# Fitting a two-helix minibinder to vinculin

Our starting design was a 66-residue minibinder, two helices joined by a loop, lying against a largely helical surface of vinculin from Protostomia.

Target sequence: MDVIKAAQEISDAGAKLNSLAKQIGDESVESETKKDLFAYLQRITLYCQQLNITSRVKADVQQVGNELVVSGLESAMSLIQTARNLLNAVVLTVKAAYIASTKVFFCTIYLTKPKYYEILLKI

Starting binder: SKFEEFIEALKIFHDAFKFLLKAVPKDDDGDIKDEFDDLLDEWEELYDYLEFVFKFYDRFEDDDDD

This is the structural model for those sequences.
Amino acid sequence: MDVIKAAQEISDAGAKLNSLAKQIGDESVESETKKDLFAYLQRITLYCQQLNITSRVKADVQQVGNELVVSGLESAMSLIQTARNLLNAVVLTVKAAYIASTKVFFCTIYLTKPKYYEILLKI
Amino acid sequence: SKFEEFIEALKIFHDAFKFLLKAVPKDDDGDIKDEFDDLLDEWEELYDYLEFVFKFYDRFEDDDDD
Repeated sequence: MDVIKAAQEISDAGAKLNSLAKQIGDESVESETKKDLFAYLQRITLYCQQLNITSRVKADVQQVGNELVVSGLESAMSLIQTARNLLNAVVLTVKAAYIASTKVFFCTIYLTKPKYYEILLKI
Repeated sequence: SKFEEFIEALKIFHDAFKFLLKAVPKDDDGDIKDEFDDLLDEWEELYDYLEFVFKFYDRFEDDDDD
């Protein structure tokens, strides 16, 4: 139960993040970074769906009872791996959104505040 | 602004992931948990760096200095 609810809350947060990241991408200069950003957003949706499926498998295992030890461990490992894949996709989305937004601001920052330009290049 | 909303959405997502990690049993040898904790640490570093960058842009948008 708690795992299923957590997966749903992550999916809701992921959908909100996707909407906002898409707005950042739409306002950026069209580039390869914008295309990468949109691909990462699709990964978030996919892994959220996989997370919900994996959380339901754990609930079904508790119902059976006779296979708790083996099925429980494999379900927990699969759920954690899916969550890891989703978090990694979010990290890539954040990095891509940063690059997409800073490409517009690089020219402005360079012209106005050049000392911060080197910090932004390190990403 | 939209960058502030983006940072808020990232924080909500981060809190939901921590909730999921607490809901999953941790009775393995810790390898998967350690990898997940490493990813959360990488995420927090990226979040802090993005917050720094977006505060810099916020200062630039308010740049009415004399």

The binder's first helix laid F6, F13, F17 and L20 along a hydrophobic stretch that included vinculin's I10, L17, L86 and V90. Its second helix rested I32 against target M77 and I80, and W43 against target L87, V90, V91 and V94. Binder E35 formed a salt bridge with target R84.

Every structure and outcome here came from computer prediction, not from experiment. Each step made substitutions in the reference, the best binder up to that point.

## 1. D31F, I32F, W43V

D31F, I32F and W43V together left predicted affinity about the same. Shrinking the binder's tryptophan to valine gave up target V90, V91 and V94, keeping only L87. Binder F32 held target I80 but lost M77, and F31 grazed R84. Either the tryptophan contributed little or other changes compensated. The starting design remained the reference.

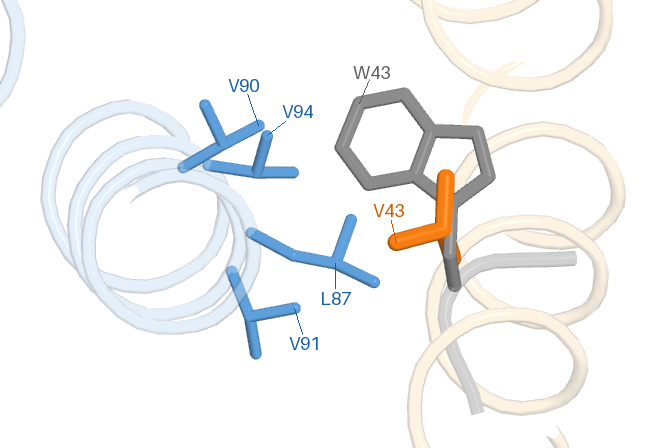
W43V with target L87, V90, V91 and V94; in the close-ups, old side chains are gray, new ones orange and target residues blue. These views use one predicted model apiece and draw its polar contacts as dashes; the text goes by what most predictions agree on, which may be fewer bonds.

## 2. K2Q, F54Y, D63E

With K2Q, F54Y and D63E, the design came out behind in the prediction. Binder K2 had formed a salt bridge with target E27, which neutral glutamine cannot make; the other two positions had made little or no contact. The variant could not be placed reliably on vinculin, so the cause stayed uncertain. None was kept.

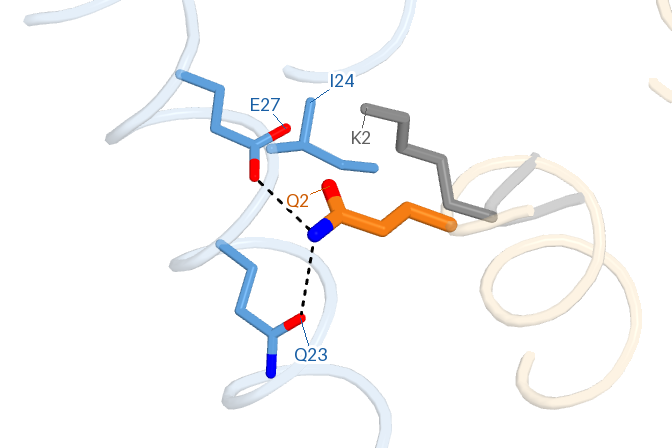
K2Q, with target Q23, I24 and E27.

## 3. H14A, F19D, D27E

H14A, F19D and D27E were expected to enhance affinity greatly, and made the new reference. Binder positions 14 and 27 had no steady contact before or after, while D19 traded a hydrophobic contact with target A6 for an unpromising position near negatively charged E9.

The whole binder shifted, however: its F3 left target I24 for A97 and Y98, and its F6 reached T93. That reseating may explain the gain better than any one side chain.

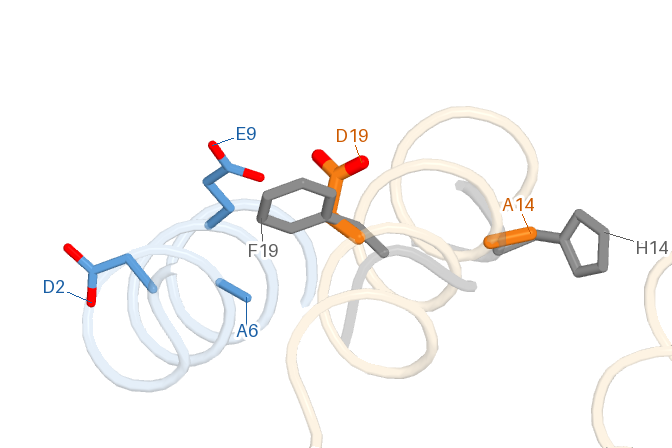
F19D and H14A, with target D2, A6 and E9.

## 4. L10M, E35D, E42D

The combination of L10M, E35D and E42D fell far behind in the prediction and was discarded. Binder M10 lost target L17. On the second helix, the shorter D35 kept its salt bridge to target R84 but lost M77, I80 and Q81, while D42 switched from R84 to K122. The pose moved again, pulling binder F3 and F6 off target A97, which plausibly added to the cost.

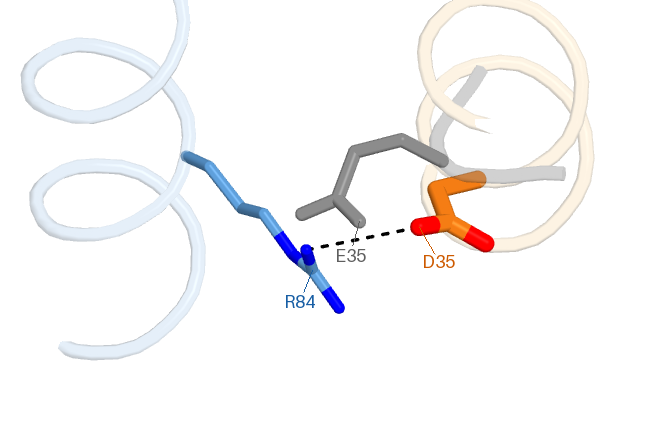
E35D and target R84, with the old binder laid onto the new pose.

## 5. L10A, E42Q, Y57M

Predicted affinity hardly moved with L10A, E42Q and Y57M, so the reference stood. Binder A10 only brushed target L17 and V94, where leucine had nestled. Binder Q42 replaced the salt bridge to target R84 with a hydrogen bond and touched L87; position 57 stayed out of contact. Neither the leucine's bulk nor that negative charge appeared indispensable.

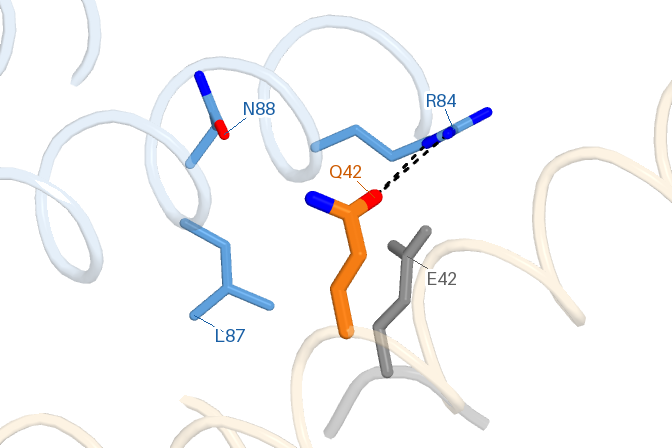
E42Q, with target R84, L87 and N88.

## 6. F13W, K26R, I32F

Next, F13W, K26R and I32F came out ahead in the prediction, and all were carried forward. Binder W13 kept the phenylalanine's contacts with target I10, A13, L17, L86 and V90, and added L87. Just past the loop, binder F32 extended from target L73 and M77 to A76 and I80, while R26 made no steady contact. Larger rings probably covered these nonpolar patches more fully, though their separate contributions were unresolved.

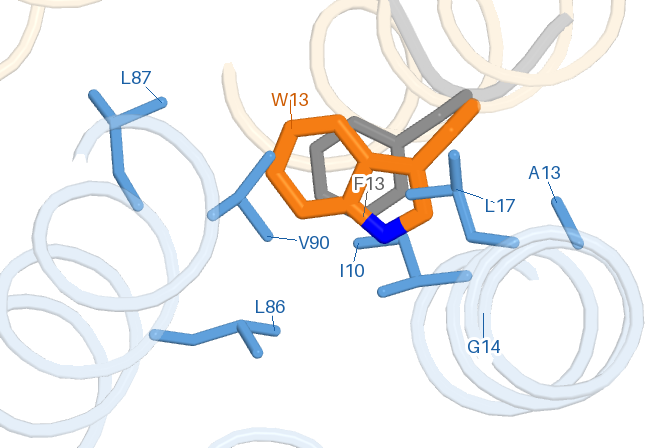
F13W, with target I10, A13, G14, L17, L86, L87 and V90.

## 7. F6E, F32Y, F52Y

F6E, F32Y and F52Y were expected to reduce affinity sharply, and were rejected. Binder F6 had filled a hydrophobic site between two target helices. Glutamate hydrogen-bonded to the backbone of target A21 but lost L20, T93, V94 and A97. Binder Y32 kept its partners, and Y52 left target I119 to graze T112. Putting a charge into the greasy site was the likeliest cause.

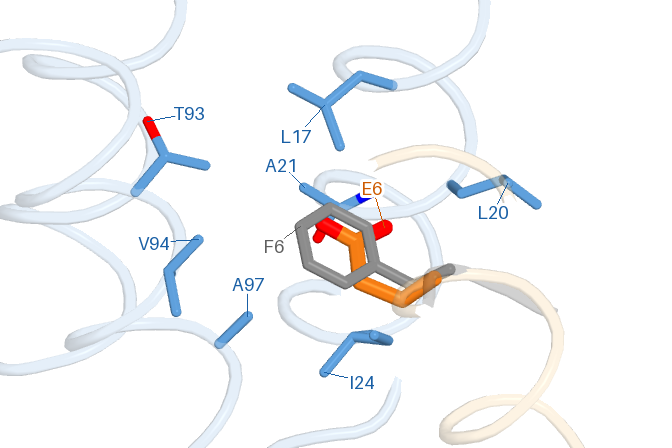
F6E, with target L17, L20, A21, I24, T93, V94 and A97.

## 8. F17V, F36W, E42K

F17V, F36W and E42K put the design behind in the prediction, leaving the reference in place. The smaller binder V17 kept target I10 and found L86, but no longer reached A83 or L87. Binder K42 lost the salt bridge to target R84, and W36 simply stayed against I80. Thinner hydrophobic coverage, the charge reversal, or both could have been responsible.

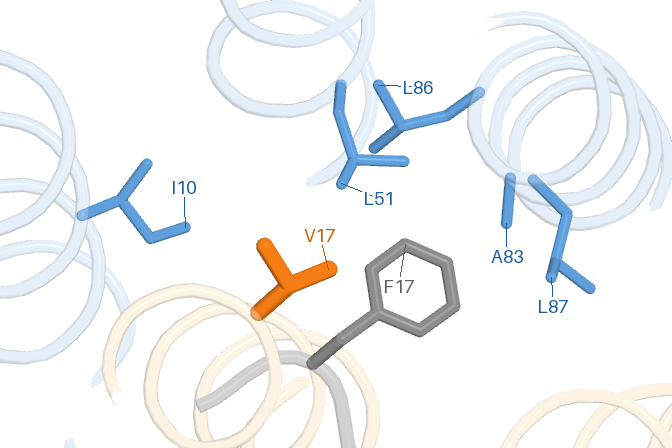
F17V, with target I10, L51, A83, L86 and L87.

## 9. L10A, L20F, D64F

L10A, L20F and D64F were expected to enhance affinity, and this variant became the reference. Late in the first helix, binder F20 retained target V3, A6, I10 and L51 while reaching L79 and A83. Binder A10 again loosened its hold on target L17 and V94, and F64 made no steady contact. The ring's longer reach offered a plausible explanation, but it was not tested alone.

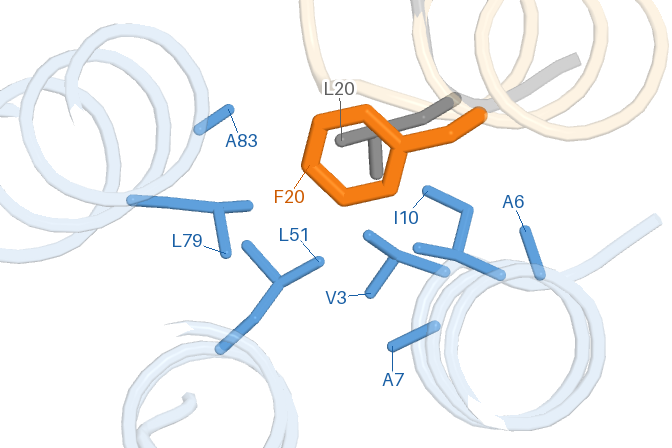
L20F, with target V3, A6, A7, I10, L51, L79 and A83.

## 10. I7L, D31F, E61V

The variant carrying I7L, D31F and E61V trailed in the prediction and was set aside. Binder L7 lost a faint contact with target V94, and V61 stayed clear of vinculin. Binder F31 settled against target L73, but the loop's E27 came away from L73 and A76. The new hydrophobic contact may have come at the loop's expense.

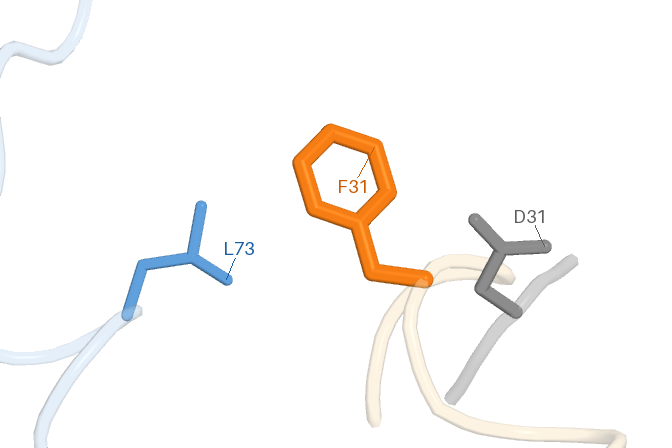
D31F and target L73, with the old binder laid onto the new pose.

## 11. K2N, A16L, E27Q

After K2N, A16L and E27Q, expected affinity was essentially unchanged, as was the reference. Binder N2 hydrogen-bonded to target E27, where lysine had bonded to Q23. Binder L16 leaned on target E9 instead of I10. In the loop, binder Q27 lost target G72 but kept L73 and A76, suggesting that these contacts did not need a charge.

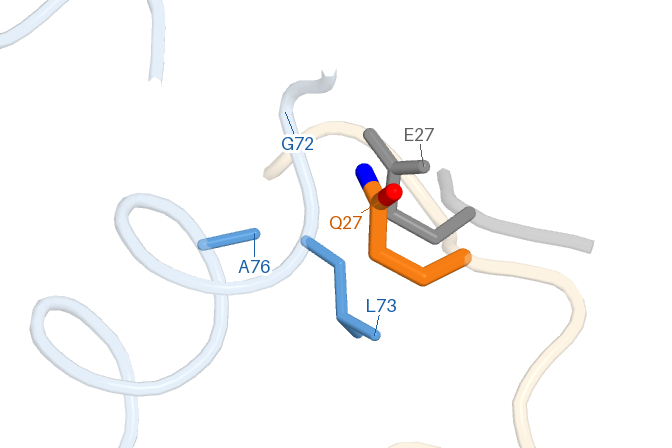
E27Q, with target G72, L73 and A76.

## 12. A9E, E27Q, E42N

A9E, E27Q and E42N finished roughly level in the prediction and were not adopted. Binder E9 lay against target K16 and L20 rather than L17, and Q27 again held L73 and A76. Binder N42 gave up the salt bridge to target R84, but binder E35 and D38 gained contacts with that arginine, perhaps cushioning the loss.

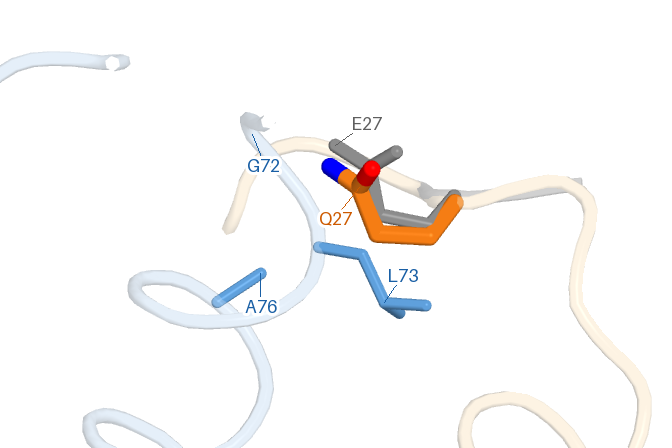
E27Q, shown with target G72, L73 and A76.

## 13. A9H, F32M, L46A

A drop in affinity was predicted for A9H, F32M and L46A, so none was retained. Binder H9 exchanged target L17 for K16 and L20, and A46 lost V91. The flexible binder M32 kept the ring's partners and added target L73, yet binder E27 lost L73 and A76. A smaller side chain at 46 and a looser loop were both possible causes.

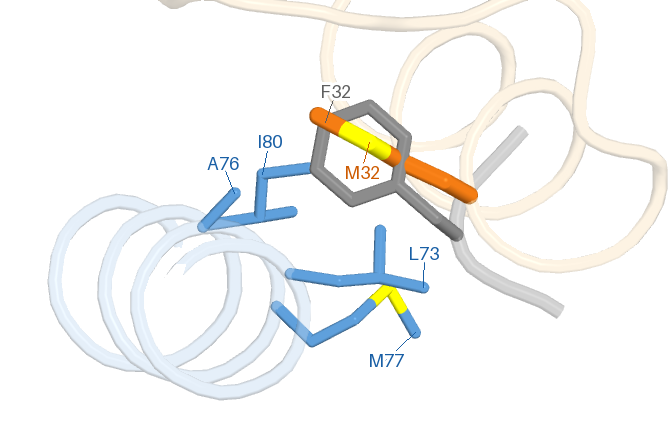
F32M, with target L73, A76, M77 and I80.

## 14. E42R, F60L, F64I

E42R, F60L and F64I made little difference to predicted affinity, and the reference held. Binder R42 put a positive charge near target R84 in place of a salt bridge. Near the binder's C-terminus, L60 kept target I109 but lost F105, which binder I64 and Y57 picked up. Neighbours seemed able to cover for one another, and even charge reversal at 42 was tolerated in this company.

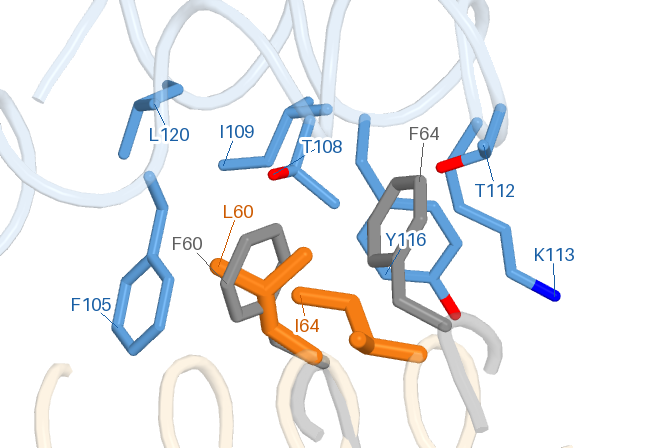
F60L and F64I, with target F105, T108, I109, T112, K113, Y116 and L120.

## 15. F32L, W43V, E61V

With F32L, W43V and E61V, affinity was expected to fall, and the substitutions were dropped. Binder L32 touched target A76, M77 and I80 just as phenylalanine had. Binder position 43 only skimmed target L87 either way, and V61 gained F105. These contacts did not explain the decline, although elsewhere binder E27 lost target L73 and F20 lost V3.

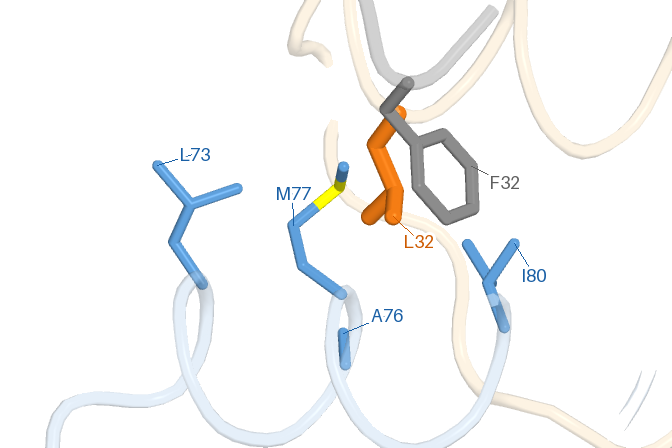
F32L, with target L73, A76, M77 and I80.

## 16. F32L, D38H, D66E

F32L, D38H and D66E came out behind in the prediction and went no further. Binder H38 lost the aspartate's salt bridge to target R84, and E66 made no steady contact. Binder L32 added target L73, but the loop's E27 and D29 both let go of it. The recurring loop losses hinted that a ring at 32 helped seat this region, though other substitutions always accompanied its removal.

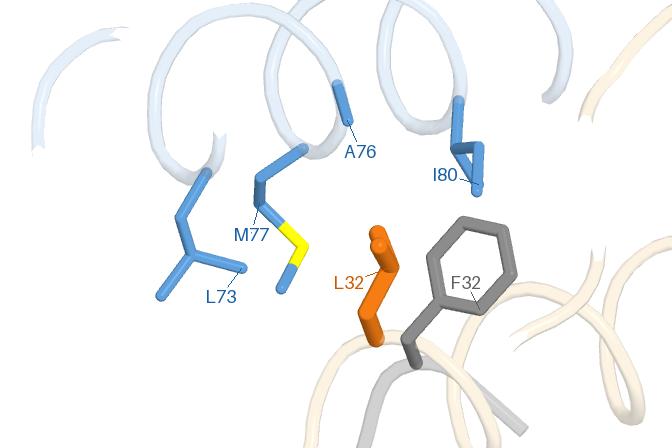
F32L, shown with target L73, A76, M77 and I80.

## 17. F20L, L50V, F64Y

For F20L, L50V and F64Y, the prediction was close to a tie, so the reference stayed. Binder L20 lost target V3, L79 and A83, and V50 eased off V94. Meanwhile, binder Y64 reached target K113, Y57 met F105, and F60 met Y116. Those gains may have compensated, or the ring at 20 may have mattered less than its contacts suggested.

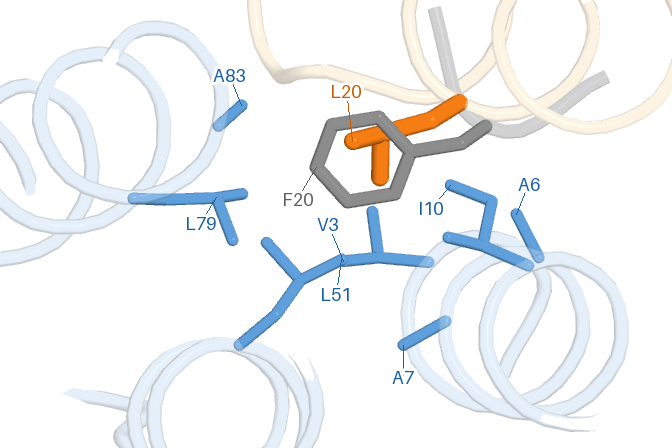
F20L, with target V3, A6, A7, I10, L51, L79 and A83.

## What vinculin asked of a binder

The best design came from step 9 and carried L10A, F13W, H14A, F19D, L20F, K26R, D27E, I32F and D64F. It came out far ahead of the start in the prediction, with a confidently modelled interface.

Final binder: SKFEEFIEAAKIWADAFKDFLKAVPREDDGDFKDEFDDLLDEWEELYDYLEFVFKFYDRFEDDFDD

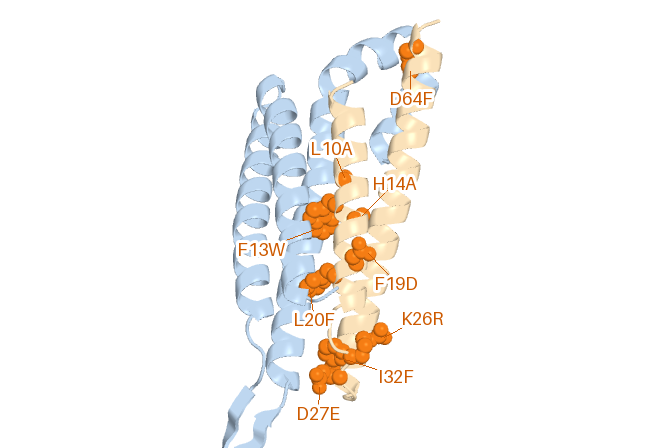
The final complex, with vinculin in pale blue, the binder in pale orange and side chains that differ from the start as orange spheres.

The predictions favored large hydrophobic side chains along the binder's first helix: F6 between target L17 and V94, W13 against I10, L86 and V90, and F17 against A83 and L87. Either phenylalanine or leucine served at binder position 20, and alanine sufficed at 10.

On the second helix, they favored F32 over target A76, M77 and I80, with glutamate or glutamine at loop position 27 resting on L73 and A76. Binder E35 and D38 supplied negative charge for target R84, while position 42 was more forgiving. Binder L39, L46 and F60 extended the nonpolar contact.

The changes to avoid, each seen only alongside others, were a charge at binder position 6, smaller side chains at 17 or 46, shortened acids at 35 and 42 together, and substitutions that pulled the loop away from target L73.